# Mutating a minibinder against a DUF3168 domain-containing protein

The target is a DUF3168 domain-containing protein from Chloroflexota.

Target sequence: MPPLRDALTRLAGLEVPGIAHNFAIDQLPAVLDRSQAPALLVLLPGLREREASLFREQGEAFSALTFSESPRQATVLVTHLLLVSPRGSAAGLRGNLPALVDGIDACLRALTADVTLGDALATPTQVRVEPGAFRYGGVDWQGCAFRHRWLLELQP

Starting binder sequence: SSFEEALKEFVKRYAKENYDEVDEEEIEEMLELFKDLIDNLESSGSEVEIEVFDEGYSGFKVIFRVS

Backbone model:
């Protein structure tokens, strides 16, 4: 059964061209510096909730671990947050949106090459791609939230 | 199509919320970037659905479901 930790580690280890840093959940900076962008951050609802906009659409609950019949399975909600540039950057729309779209494309291509995260997931991840503005470390960032719904098999 | 109209409305709202002055030519250029993204995903075998939510005061949200 793939454990939650292995899936989170694999997501944080995803090789994404053009991304300067992909921060694991236990390595998240309190403030993201511009030199670290474009950055990816692995987030769980409820563990880093000070920024309400990060979880507004996800319901804020770690999806309850439920025991199905056999095999026993858990559904987990994970956000992989892409932050590209601070809001109001001098580069304007033409300087910022192509970088955002390129970042989204690179992330999705890397993920589609490993949709089960090295078989840590029981089924391919279900991903919603949510471009927008996200507040992190007191700064509004232009970026994209990749909202994962994972199905994990629990080990007896 | 309603899909293209929804995507164009998303781009317009994103531009309006983040930048002061954006003309229609810029909107069309940015729309093409998203269309190219979706075309590339579909050509690689992914199935893509897009939903646009008007959240009123909170702004727009676009969701791409990729499988």
């Amino acid at each position: 059964m793939p454990p939650l930790r292995d899936a989170l580690t694999r997501l944080a280890g995803l090789e994404v061209p053009g991304i300067a840093h992909n921060f694991a959940i236990d390595q998240l900076p309190a403030v993201l510096d511009r030199s670290q962008a474009p950055a990816l951050l692995v987030l769980l609802p409820g563990l880093r909730e000070r920024e309400a906009s990060l979880f507004r659409e996800q319901g804020e609950a770690f999806s309850a671990l439920t025991f199905s019949e056999s095999p026993r399975q858990a559904t987990v909600l994970v956000t992989h947050l892409l932050l590209v540039s601070p809001r109001g950057s001098a580069a304007g729309l033409r300087g910022n949106l192509p970088a955002l779209v390129d970042g989204i494309d690179a992330c999705l291509r890397a993920l589609t090459a490993d949709v089960t995260l090295g078989d840590a997931l029981a089924t391919p991840t279900q991903v919603r791609v949510e471009p927008g503005a996200f507040r992190y470390g007191g700064v509004d960032w232009q970026g994209c939230a990749f909202r994962h719904r994972w199905l994990l098999e629990l080990q007896p | 199509s309603s899909f293209e109209e929804a995507l164009k409305e998303f781009v317009k709202r994103y531009a309006k919320e983040n930048y002061d002055e954006v003309d229609e030519e810029e909107i069309e250029e940015m729309l093409e970037l998203f269309k190219d993204l979706i075309d590339n995903l579909e050509s690689s075998g992914s199935e893509v659905e897009i939903e646009v939510f008007d959240e009123g005061y909170s702004g727009f949200k676009v969701i791409f479901r990729v499988s």

Every structure and every effect on binding here comes from a computer model's assessment of the interface, and none is measured.

## Candidate 1: E26H/E29L/N40L

Scoring of E26H/E29L/N40L places its predicted binding below the parent sequence, meaning the best design so far, which here is the starting binder.

All three positions lie in the binder's second helix. In the parent, E26 and E29 form salt bridges with target R94, while N40 only grazes target R109. The mutant cannot be placed on the target with confidence. Removing both acidic partners of R94 is a plausible cause, but the three mutations cannot be separated. None is kept.

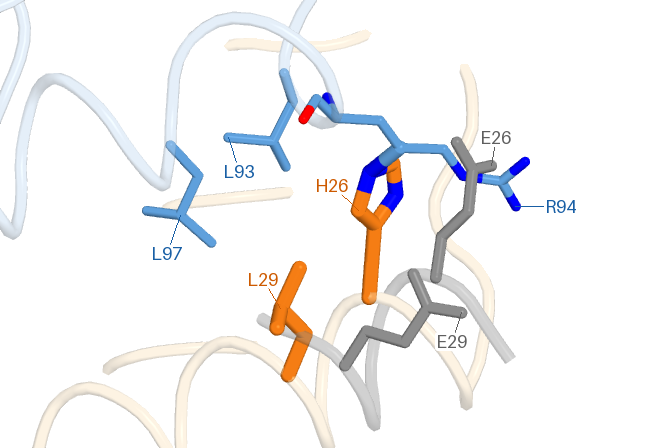
E26H and E29L beside target L93, R94 and L97, with old side chains in gray, new ones in orange and target residues in blue. Only one of the repeated predictions is pictured each time, with dashes for its possible hydrogen bonds; a bond that most other predictions lack is treated as absent in the text.

## Candidate 2: Y14S/E25G/L37H

The computed effect of Y14S/E25G/L37H on binding is unfavorable.

Binder Y14, in the first helix, rests against target L97, L100 and G132 and hydrogen bonds to Q142. In the second helix, L37 sits on target V101, I104 and D105, and E25 hardly reaches target R94. The model finds no reliable arrangement for the mutant. Replacing two large, mostly nonpolar side chains with polar ones probably leaves a hydrophobic patch poorly covered, and glycine may loosen the helix. The parent sequence stays.

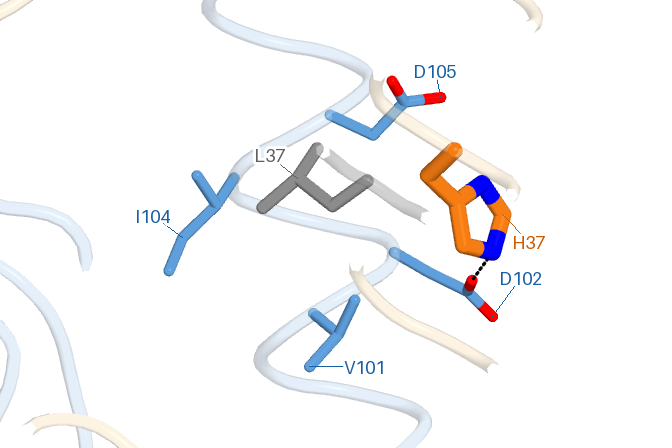
L37H with target V101, D102, I104 and D105.

## Candidate 3: R65H

Predicted affinity for R65H is essentially unaltered.

Binder R65 is a loop residue with no consistent contact, whereas histidine there leans on target R128. Binder N18 and F64 pick up packing with target R87 and P131, respectively, while binder K61 leaves target E130. These rearrangements bring no clear benefit, so the mutation is not carried forward.

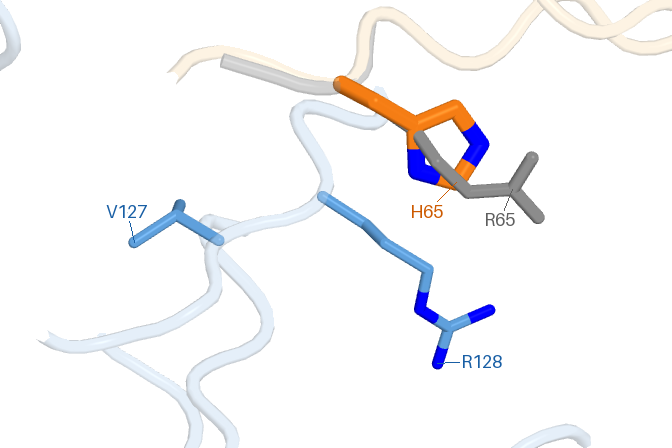
R65H with target V127 and R128.

## Candidate 4: G59A

The predicted binding call for G59A is a large gain.

Binder G59, in the second strand, has no steady partner on the target. Alanine packs against target R128 and E130, and the binder shifts position. Neighboring F60 now lies against target V129 and forms a backbone-to-backbone hydrogen bond with it, while binder E51 gains a salt bridge to target R128. In exchange, binder Y14, E17 and V22 give up contacts with target G132, R87 and L93, respectively.

A likely explanation is that the methyl group fills a small space and restrains a flexible backbone, helping the binder's strand pair with the target's. G59A joins the parent sequence.

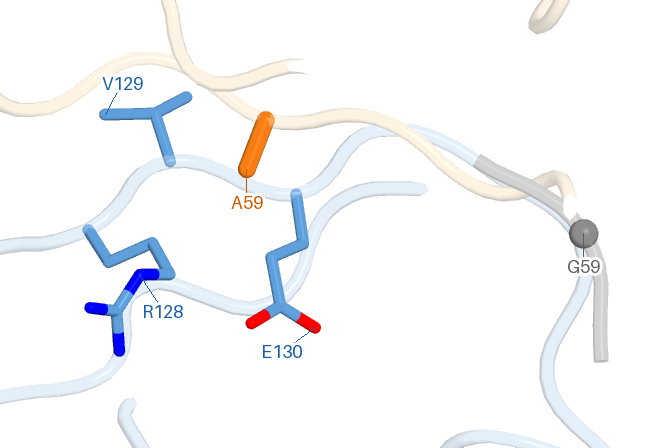
G59A with target R128, V129 and E130, the old binder overlaid on the new pose.

## Candidate 5: F60V/K61R

The model places F60V/K61R far below the parent sequence.

Both positions are in the binder's second strand. V60 keeps the backbone hydrogen bond to target V129 but loses the packing that phenylalanine supplies. Position 61 only brushes target V127 and R128 as either lysine or arginine. Farther away, binder Y14 and F34 come off target L97, and binder L37 comes off target V101. The contacts point toward the missing ring, although this pair alone cannot establish that. Both mutations are dropped.

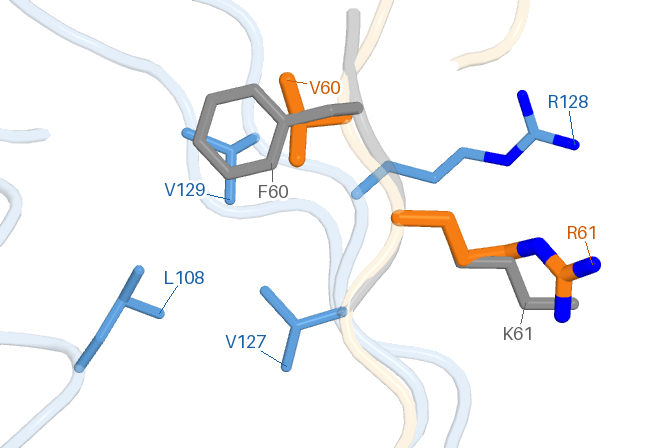
F60V and K61R with target L108, V127, R128 and V129.

## Candidate 6: Y14Q/Y19F

Y14Q/Y19F has a strongly unfavorable predicted effect on binding.

In the parent, binder Y14 spans target L97 and P131, but glutamine retains only P131. At binder loop position 19, either ring contacts target L93. The second helix also loses contacts with target R94, L97 and P98, although binder F60 gains one with target L108. Glutamine may be too slim and polar to cover L97, but the lost hydroxyl at 19 could also matter. The parent sequence is unchanged.

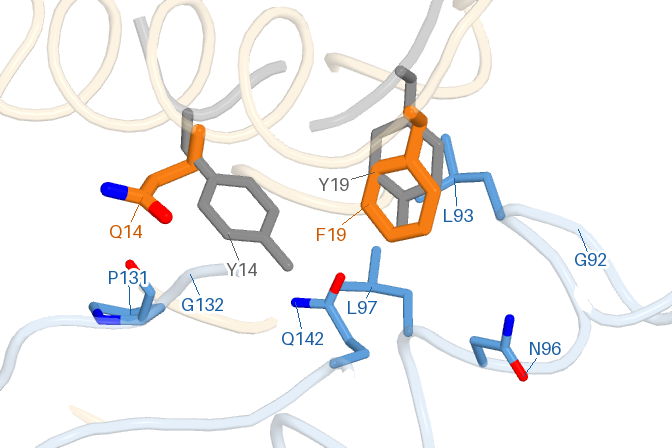
Y14Q and Y19F with target G92, L93, N96, L97, P131, G132 and Q142.

## Candidate 7: F60V

Modelled affinity for F60V alone is severely compromised.

Again the backbone hydrogen bond to target V129 survives while the packing disappears. The helices readjust too: binder Y14 trades target L97 for L100 and G132, binder V22 replaces M30 on target L93, and binder L33 leaves target P98.

F60V is therefore enough to cause a large predicted loss without K61R. Valine generally suits strands, so the problem is probably its short reach compared with phenylalanine. F60 stays.

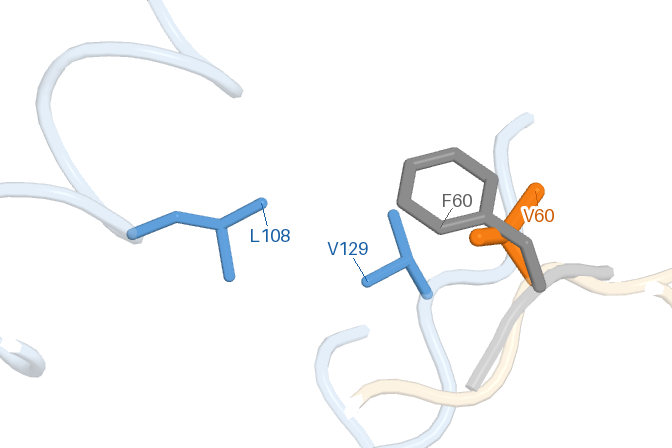
F60V with target L108 and V129.

## Candidate 8: E26Q

The computational binding call for E26Q is no real change.

Glutamine at this second-helix position still touches target L93 but gives up the salt bridge to target R94. That bridge appears dispensable, perhaps because binder E29 also pairs with R94. The parent sequence keeps E26.

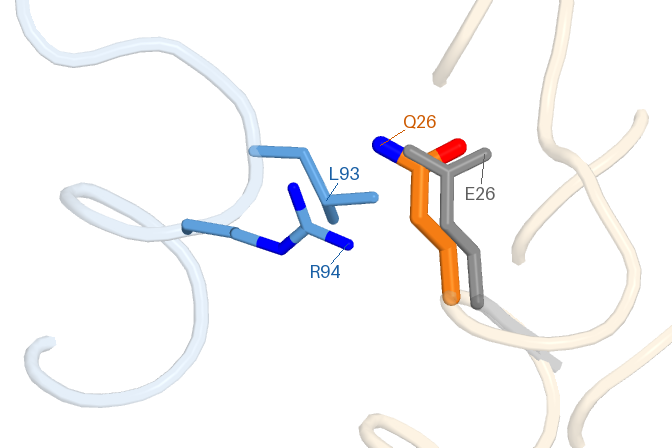
E26Q with target L93 and R94.

## Candidate 9: S46P/E51I/Y57I

Scoring puts S46P/E51I/Y57I above the parent sequence in predicted binding.

At binder loop position 46, proline turns a glancing contact with target T112 into proper packing. In the first strand, I51 replaces the salt bridge to target R128 with packing against the same residue, which makes chemical sense because arginine has a long aliphatic stem. At loop position 57, tyrosine's contact with target R56 is lost, and isoleucine only skims target E130.

The new nonpolar contacts and a stiffer loop may both help, but no single mutation can take the credit. All three are carried forward.

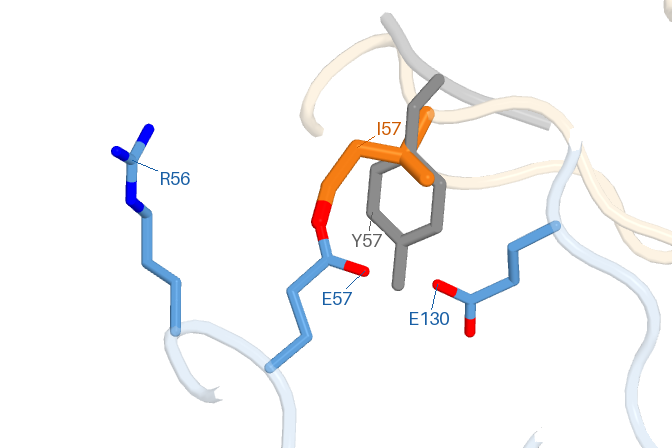
Binder mutation Y57I with target R56, E57 and E130.

## Candidate 10: N18D/E29D/L41F

The expected effect of N18D/E29D/L41F on binding is strongly unfavorable.

Binder N18, in the first helix, makes backbone-mediated hydrogen bonds with target R87 and A133. Aspartate instead packs and forms a salt bridge with R87, and hydrogen bonds to target Q142. In the second helix, D29 keeps the bridge to target R94, and F41 touches target R109 as well as L108. Binder I51 loses target R128.

The new contacts look reasonable and do not readily explain so large a drop. The parent sequence stays.

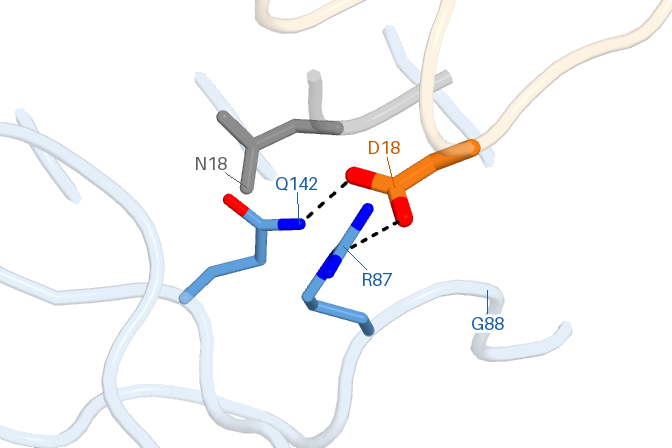
N18D with target R87, G88 and Q142, the old binder overlaid on the new pose.

## Candidate 11: Y14E/L41F/V62I

Predicted affinity for Y14E/L41F/V62I is badly compromised.

In the parent, binder Y14 covers target L97 and P131, while L41 and second-strand V62 both meet target L108. V62 also pairs its backbone with target V127. The mutant has no dependable pose to inspect. Glutamate would put a charge on a nonpolar patch, and two larger side chains could crowd L108. Both ideas fit the earlier candidates involving positions 14 and 41, but neither is tested alone. Nothing is kept.

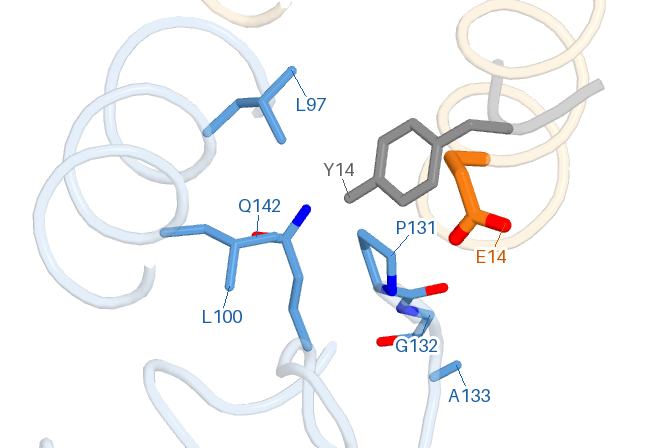
Y14E with target L97, L100, P131, G132, A133 and Q142.

## Candidate 12: Y19V/K61V

The model's binding call for Y19V/K61V is a large loss.

Binder V19 still touches target L93 but cannot make the hydrogen bond to target N96 that tyrosine makes in this parent. Binder V61 settles against target R128, while binder I51 loses its contact there. The smaller side chain at 19 or the reshuffling around R128 could be responsible. Both mutations are discarded.

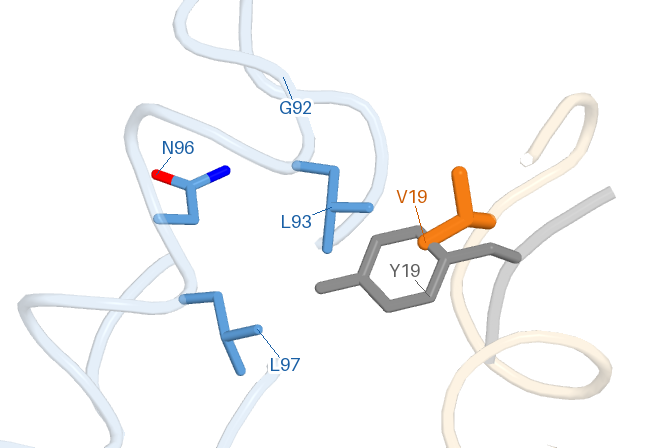
Y19V with target G92, L93, N96 and L97.

## Candidate 13: E55Y/F60E

E55Y/F60E ranks far below the parent sequence in predicted binding.

Binder E55 is in a loop with no lasting target contact, whereas F60 sits on target V129. The model cannot settle on a trustworthy complex for the mutant. Given the result for F60V, the likelier cause is F60E, which both removes the ring and brings a charge to a hydrophobic site. The parent sequence stands.

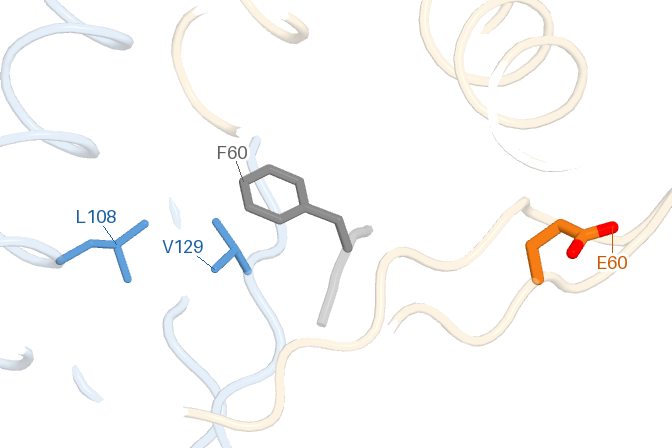
F60E with target L108 and V129, the variant overlaid on the earlier design's pose.

## Candidate 14: F53D/S58P

The computed effect of F53D/S58P on binding is favorable.

Both are binder loop positions. F53 lies against target R128, and S58 lightly touches target V129, E130 and P131, yet neither replacement makes a steady contact. Instead, the backbone of binder I57 gains a hydrogen bond to R128.

The benefit may be indirect: proline could hold the loop in a suitable shape, and aspartate could offer a helpful negative charge near the arginine. Their shares are unknown, and both enter the parent sequence.

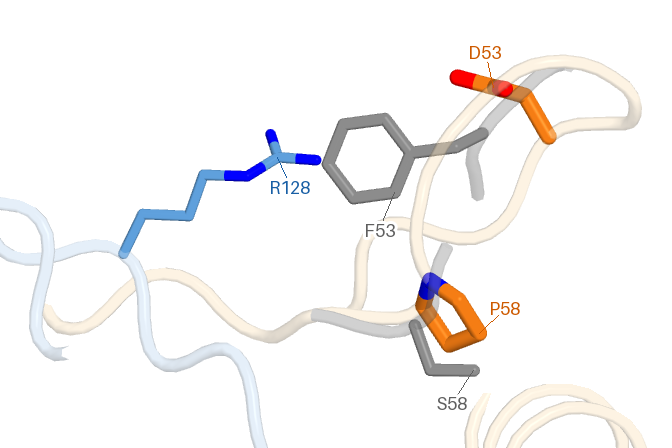
F53D and S58P with target R128.

## Candidate 15: M30I

Modelled affinity for M30I is about the same as for the parent sequence.

Methionine and isoleucine both contact target L93 and L97 from the binder's second helix, which suggests that this patch accepts more than one hydrophobic shape. M30 is retained.

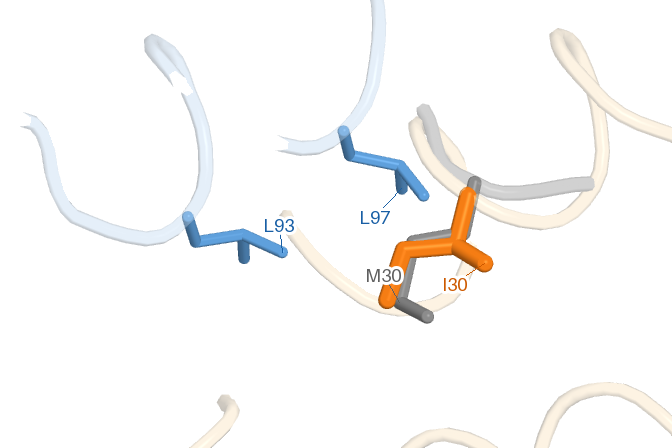
M30I with target L93 and L97.

## Candidate 16: V66Y

The predicted binding call for V66Y is no appreciable change.

Binder V66, near the C terminus, rests on target P124. Tyrosine keeps that contact, reaches target T116 and hydrogen bonds to the backbone of target A122. The added contacts may be worth little at a flexible chain end, and the mutation is not adopted.

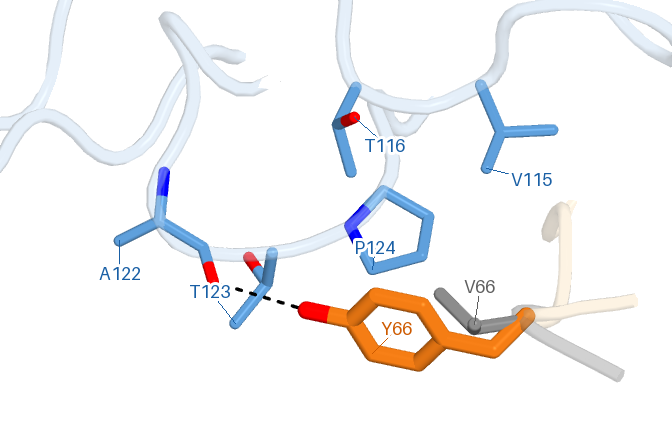
V66Y with target V115, T116, A122, T123 and P124.

## The final design: S46P/E51I/F53D/Y57I/S58P/G59A

The best design is candidate 14, which includes the mutations from candidates 4 and 9. Its predicted binding is far better than that of the starting binder, and its interface is modelled with confidence.

Final binder sequence: SSFEEALKEFVKRYAKENYDEVDEEEIEEMLELFKDLIDNLESSGPEVEIIVDDEGIPAFKVIFRVS

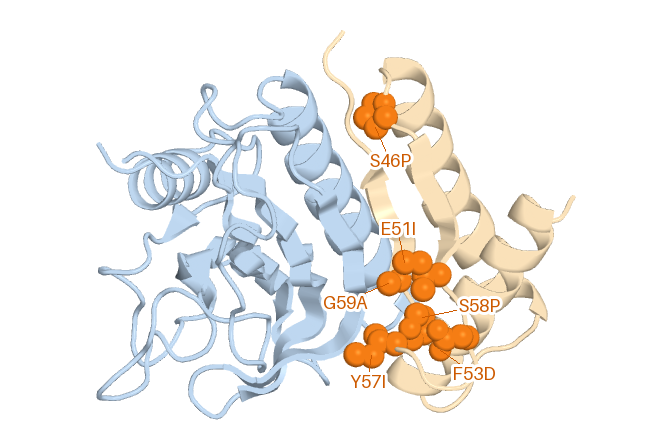
The whole final complex, with the target in pale blue, the binder in pale orange and side chains that differ from the start as orange spheres.

## What this target wants from a binder

The predictions favor a binder strand that pairs with the target's strand, with binder F60 and V62 hydrogen bonding to the backbones of target V129 and V127. The clearest evidence, from single mutations, supports alanine over glycine at 59 and phenylalanine over valine at 60. Around this strand, the model prefers the nonpolar set P46/I51/I57 and the loop pair D53/P58, each supported only as a group.

The predictions also favor hydrophobic cover for the target's helices. Binder Y14, Y19, M30, L33 and F34 cover the area around target L93 and L97, binder L37 and L41 follow target V101 to L108, and binder F64 lies against target L111, T112 and V115. Position 30 accepts isoleucine. Keeping an acidic partner for target R94 looks prudent, although binder E26 can become glutamine.

The main thing the predictions argue against is a small or charged residue at binder position 60. With less certainty, because the mutations come in combinations, they disfavor replacing the tyrosines at 14 and 19, making 37 polar or enlarging 41 to phenylalanine. Extra contacts from binder positions 65 and 66 bring no predicted benefit.